# Designing a nanobody against a Brachybacterium DUF2249 protein

The target is a DUF2249 domain-containing protein from Brachybacterium.

Target sequence: MTQDLPFPGQPSQGGHQCGCDEHEADVPRLNASQIPHAIRHAAVFGALDAIRPGFAMDLVAPHDPKPLLAQAEERYAGAIDVRYLVSGPEEWVLRLTKTA

Starting nanobody, numbered sequentially along the chain: EVQLVESGGGLVQPGGSLRLSCTASGMISSRNYMGWYRQAPGNQRELAATINTRGIPSYADSVKGRFTISRDKNTVYLQMNSLKPEDTAVYYCHLWQFLRGAGLEEYWGQGTQVTVSS

A model of the two together, with the target as the first chain:
Amino acid sequence: MTQDLPFPGQPSQGGHQCGCDEHEADVPRLNASQIPHAIRHAAVFGALDAIRPGFAMDLVAPHDPKPLLAQAEERYAGAIDVRYLVSGPEEWVLRLTKTA
Amino acid sequence: EVQLVESGGGLVQPGGSLRLSCTASGMISSRNYMGWYRQAPGNQRELAATINTRGIPSYADSVKGRFTISRDKNTVYLQMNSLKPEDTAVYYCHLWQFLRGAGLEEYWGQGTQVTVSS
Repeated sequence: MTQDLPFPGQPSQGGHQCGCDEHEADVPRLNASQIPHAIRHAAVFGALDAIRPGFAMDLVAPHDPKPLLAQAEERYAGAIDVRYLVSGPEEWVLRLTKTA
Repeated sequence: EVQLVESGGGLVQPGGSLRLSCTASGMISSRNYMGWYRQAPGNQRELAATINTRGIPSYADSVKGRFTISRDKNTVYLQMNSLKPEDTAVYYCHLWQFLRGAGLEEYWGQGTQVTVSS
């Protein structure tokens, strides 16, 4: 048997048309623990304002940020869905999806 | 007010399975999150799993792949497979929601014991 040689492969064709996983693959992440507490909520809401409907951001926090989530619920009229990617106890990562 | 009624705990051998259920009744927002926290002796209460009204689940890393949360309206289920002694804890049904005019509300069940021991 001769050696197996790597072969040059044609890369797959470009242009995925499926949008089903797009928001999950490119989700921006904001580490709130490194934002001074006095401006933390405003910084998070500034980031959420930039997220288009159907897209998400990930929030990293040192605790489960229920007070922030309560303010977001009011600010966005219920258009933020929360998903826990990491649920403590030392680190919390929440995926915040803007639904409208 | 919201009331949570839970069931399904018990004693099981390692590798076994249990299914917990919890039904919420009362003034329940269309925007709520239901799930399960657990507390082992000497530990802090930790989130095990949660699910929203659209069926989107979240899991603690320690239970991913072994536990499955599901929901039928205001009843939530936790299927716990491949149970380990480290899963031994009191499991609390939890609901949190936002009601217009009331803000954030959290409700807890009384807890059901899960014991995994040979």

All structures and effects described here come from computation, and none has been measured in an experiment.

## CDR3 and the target's helix

The first variant, F98Y in the nanobody's CDR3, is expected to hurt binding. The original phenylalanine rests against L69, A70 and E73 on a target helix. Tyrosine keeps A70 and E73 but trades L69 for E74, to which it forms a hydrogen bond, while the nanobody's E106 picks up a salt bridge with target K66. These polar gains may be too exposed to water to make up for the changed fit of the ring. The starting design remains the current lead.

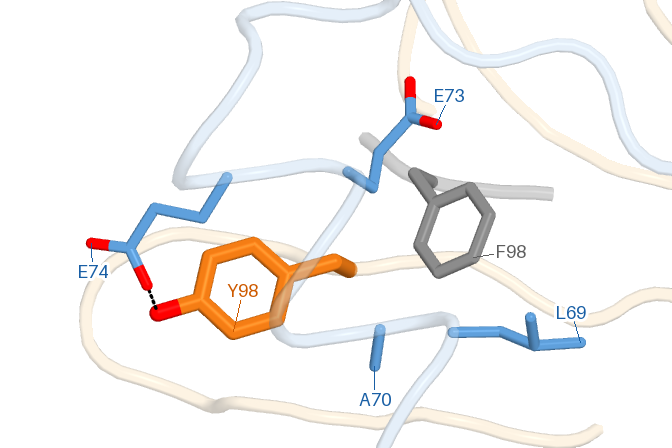
F98Y beside target L69, A70, E73 and E74, with the old side chain in gray, the new one in orange and target residues in blue. These views use one predicted model apiece and draw its polar contacts as dashes; only those that persist from model to model count as bonds in the text.

W96D, also in CDR3, is expected to hurt badly. Tryptophan lies against target K66 and L69, and with aspartate in its place the complex can no longer be modelled reliably. A negative charge might look like a good partner for K66, but much of a lysine side chain is hydrocarbon. Together with the leucine, it probably offers a surface better suited to a broad ring.

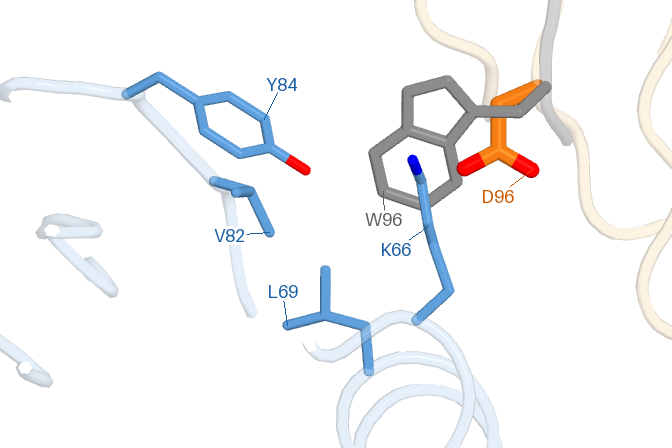
W96D laid onto the earlier design's pose, with target K66, L69, V82 and Y84.

## CDR1 and CDR2 along the target's strand

In CDR1, R31Q is expected to hurt a great deal. The arginine forms salt bridges with target E73 on the helix and D81 on a strand, and hydrogen bonds to the backbone of G78 and I80. The glutamine variant has no dependable predicted placement. Glutamine can donate hydrogen bonds, but it is shorter and neutral, so it presumably cannot tie these acidic residues together.

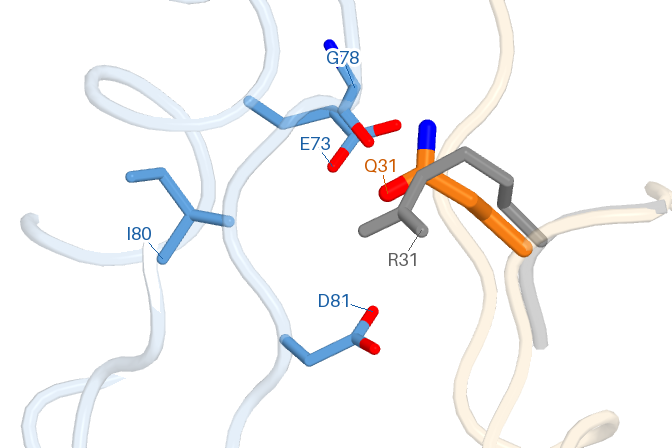
R31Q laid onto the earlier design's pose, with target E73, G78, I80 and D81.

R31N is expected to hurt too, though less severely. Asparagine offers the same amide on an even shorter stem, and again the binding mode is uncertain. The missing charge is a likely cause, but there are no trustworthy contacts to explain why it fares better than glutamine.

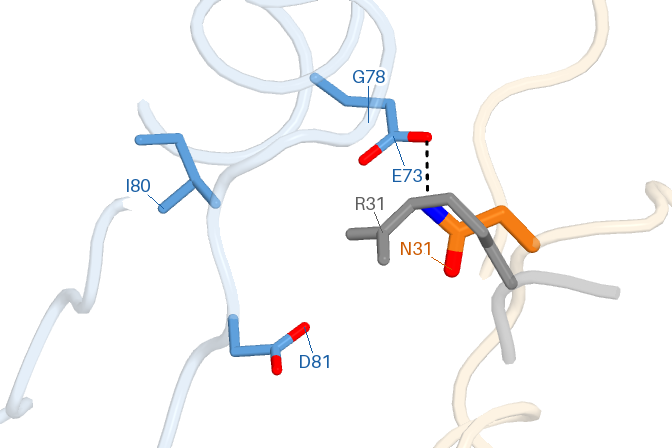
R31N with target E73, G78, I80 and D81.

With R31M, the edit is expected to hurt heavily. Methionine resembles the long, flexible stem of arginine but lacks its charged, hydrogen-bonding tip, and no convincing complex emerges. Length alone seems insufficient between the target's carboxylates and backbone, so the current lead keeps R31.

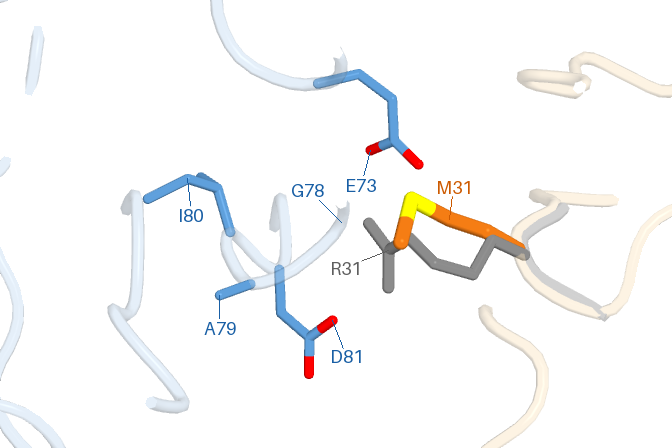
R31M laid onto the earlier design's pose, with target E73, G78, A79, I80 and D81.

I56M, in CDR2, is expected to make little difference. Isoleucine only grazes target R83, and methionine brushes both D81 and R83 without settling against either. Exchanging one loosely engaged hydrophobic side chain for another apparently changes little, and the edit is not carried forward.

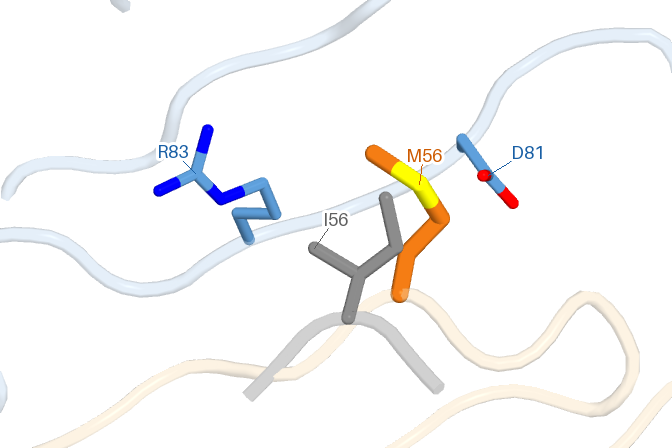
I56M with target D81 and R83.

Back in CDR1, Y33F is expected to hurt. Tyrosine sits against target V82 and hydrogen bonds to that residue's backbone. Phenylalanine keeps the ring but drops the hydroxyl, and the nanobody's position on the target becomes uncertain. Since the hydroxyl is the only difference, its bond to the strand probably helps hold the ring in place.

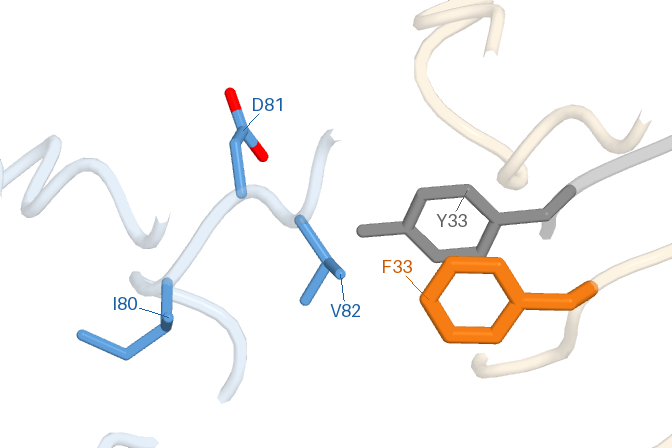
Y33F with target I80, D81 and V82.

## Along the CDR3 loop

E105A is expected to help, and this variant becomes the current lead. Neither glutamate nor alanine at this CDR3 position keeps a consistent contact with the target, but the neighbouring E106 now forms a salt bridge with target K66. Removing a negative charge may let the loop settle differently, or ease repulsion from an acidic target. The same bridge appeared with F98Y, so it does not guarantee a gain by itself.

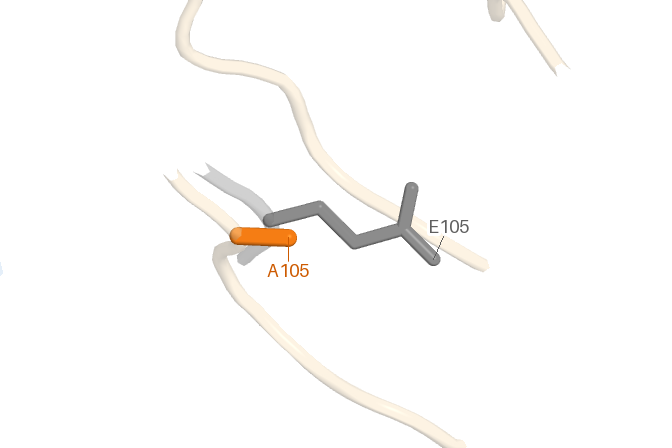
E105A, with no target residue close enough to be drawn.

On this new background, F98W is expected to hurt. Tryptophan covers target L69, A70 and E73, as phenylalanine does, and adds a hydrogen bond to the backbone of A70. Elsewhere, the nanobody's Y37 gains a hydrogen bond to target K66, while E106 loses its salt bridge to that lysine. The larger ring may nudge the surrounding interface into a less favorable arrangement, and F98 stays.

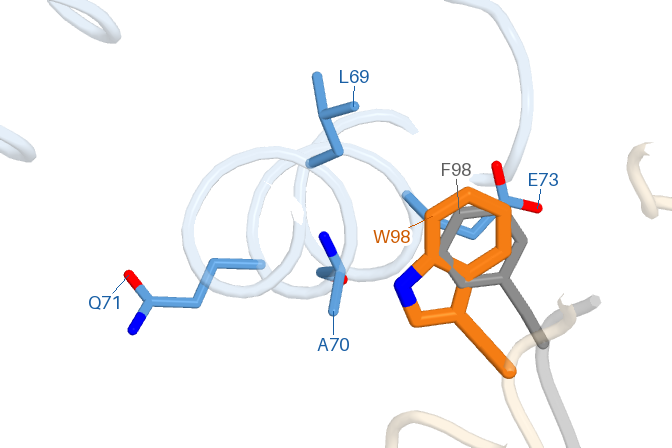
F98W with target L69, A70, Q71 and E73.

A102G is expected to help, and it joins E105A in the current lead. Alanine here has no lasting contact with the target, and glycine makes only a glancing one with E74. So small a change in contacts does not explain the gain. Glycine can adopt backbone angles that are costly for other residues, which may let CDR3 bend more comfortably beside the helix.

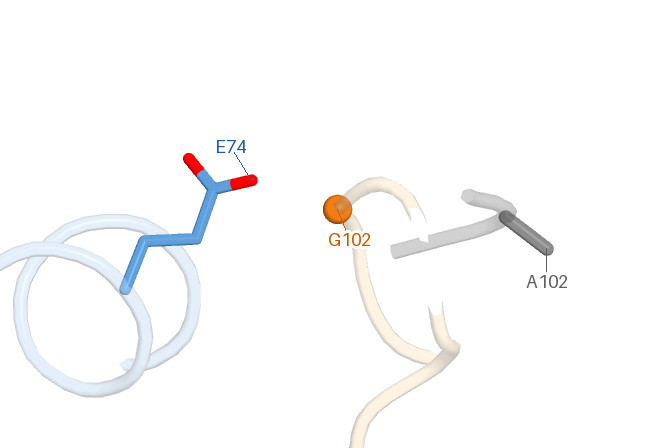
A102G near target E74, with the old binder laid onto the new pose.

## CDR2 beside D81 and R83

The CDR2 edit P57T is expected to help, so it enters the current lead. Proline and threonine alike only skim target R83, and the new contacts belong to their neighbours. The nanobody's N52 gains a hydrogen bond to target D81, and its I56 now leans against that same aspartate. Proline's ring restricts the backbone, so replacing it plausibly lets the loop move closer to the strand.

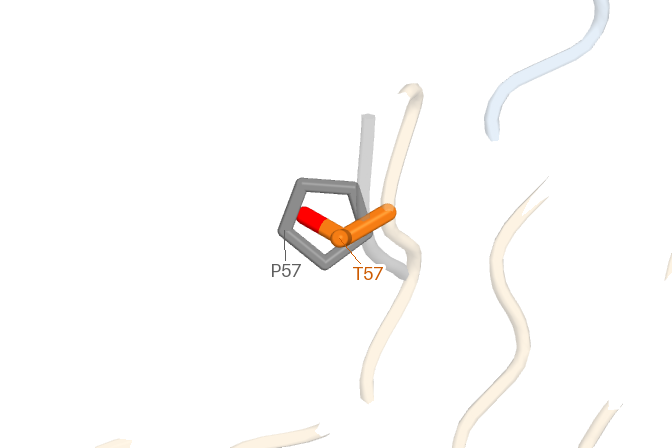
P57T, with no target residue near enough to be shown.

## Where CDR1 and CDR3 meet helix and strand

W96V is expected to hurt severely. Where tryptophan spans target K66 and L69, valine leaves the nanobody without a reliable predicted position. Valine is hydrophobic, so the earlier result with aspartate is unlikely to be only about charge. Both replacements are much smaller than tryptophan, which suggests that this site needs the reach and flat surface of a large ring.

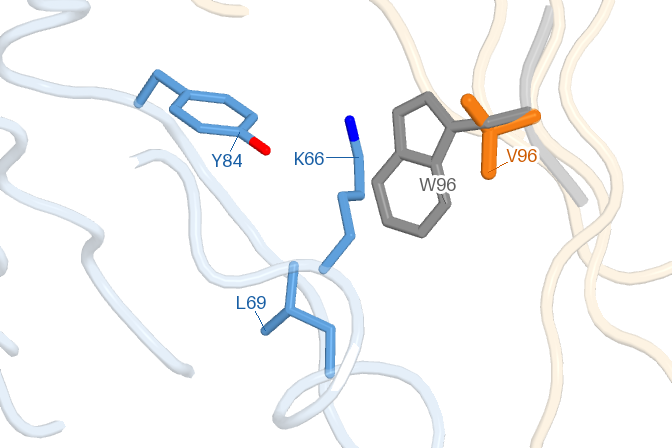
W96V laid onto the earlier design's pose, with target K66, L69 and Y84.

For Y33K, the edit is again expected to hurt greatly. Tyrosine both covers target V82 and bonds to its backbone, whereas the lysine variant yields no credible complex. Lysine can donate a hydrogen bond, but it puts a flexible, charged chain beside a hydrophobic valine. Taken with Y33F, this suggests that the position uses both ring and hydroxyl.

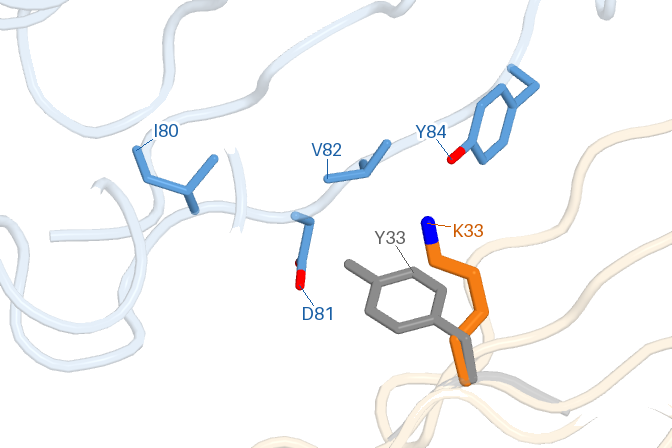
Y33K laid onto the earlier design's pose, with target I80, D81, V82 and Y84.

R31Q, now made in the current lead, is still expected to hurt badly. Here the arginine bridges target E73 and D81, rests on G78 and hydrogen bonds to the backbone of I80. With glutamine, the placement is once more unresolved. The gains in CDR2 and CDR3 apparently cannot stand in for this charged anchor.

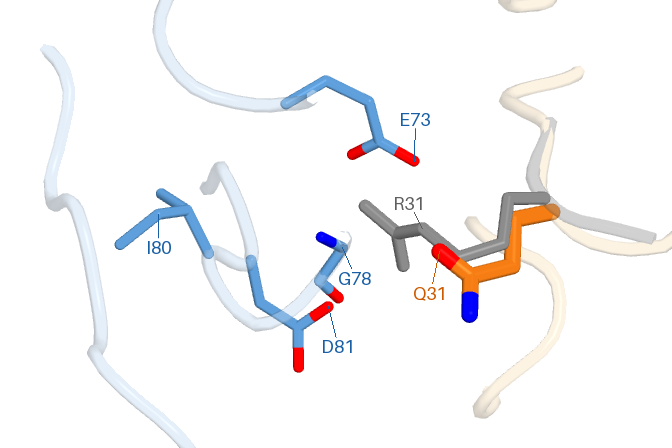
R31Q in the later design, laid onto the preceding pose, with target E73, G78, I80 and D81.

In CDR3, F98M is expected to hurt a lot. Phenylalanine in the current lead lies against target A70 and E73, while methionine shifts to E73 and E74. The effect reaches CDR1, where the nanobody's R31 loses its salt bridge with target D81 and its hydrogen bond to the I80 backbone. Because F98 and R31 both meet E73, the rigid ring may help keep the arginine aligned.

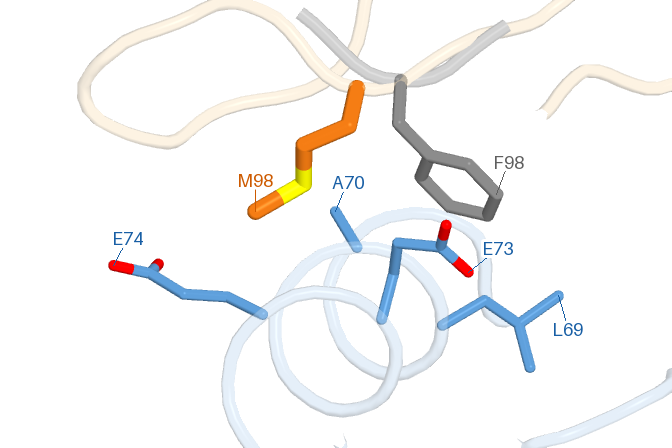
F98M with target L69, A70, E73 and E74.

R31S is expected to hurt, and the current lead stays as it is. Serine makes only faint contact with target E73, giving up arginine's salt bridges with E73 and D81 and its hold on G78 and I80. Like every other replacement tried here, it is uncharged, which is the likeliest reason for the loss. The contacts do not show why it costs less than glutamine.

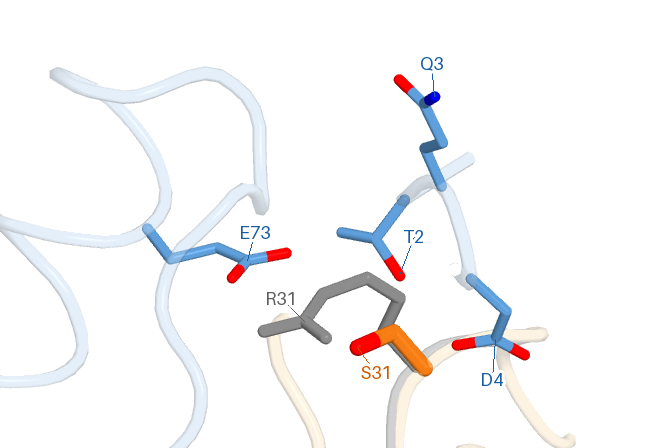
R31S with target T2, Q3, D4 and E73, with the old binder laid onto the new pose.

## The whole interface

The best design overall carries P57T, A102G and E105A. It is predicted to bind far better than the starting nanobody, and its interface is modelled with confidence.

Final sequence: EVQLVESGGGLVQPGGSLRLSCTASGMISSRNYMGWYRQAPGNQRELAATINTRGITSYADSVKGRFTISRDKNTVYLQMNSLKPEDTAVYYCHLWQFLRGGGLAEYWGQGTQVTVSS

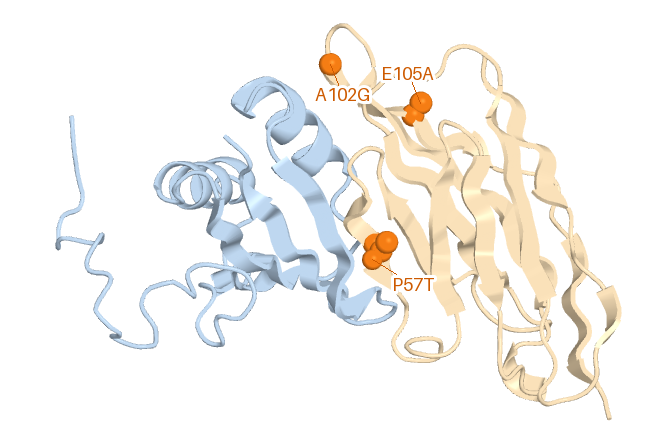
The final complex, with the target in pale blue, the nanobody in pale orange and the side chains that differ from the start as orange spheres.

## What this target wants from a binder

The predictions favor a long, positively charged side chain between the target's E73 and D81, supplied by the nanobody's R31. Next to the strand, they favor tyrosine at nanobody position 33, where it covers target V82 and bonds to its backbone. The helix appears to want aromatic surfaces of particular sizes, with the nanobody's W96 against target K66 and L69 and its F98 against target A70 and E73.

Other nanobody residues support this core, although their own side chains were mostly not varied. N52, R54 and I56 gather around target D81, with R54 supplying a salt bridge. S58 bonds to the backbone of target Y84, and framework residue L47 lies against target Y84 and S87. On the helix, the nanobody's L104 covers target K66 and A70, and its E106 pairs with K66.

The predicted gains all come from loop positions with little direct contact: threonine at 57, glycine at 102 and alanine at 105. The models argue against neutralizing R31, shrinking W96, or taking the ring or hydroxyl from Y33. They also disfavor replacing F98, whether with a flexible chain or with a larger ring that offers an extra hydrogen bond.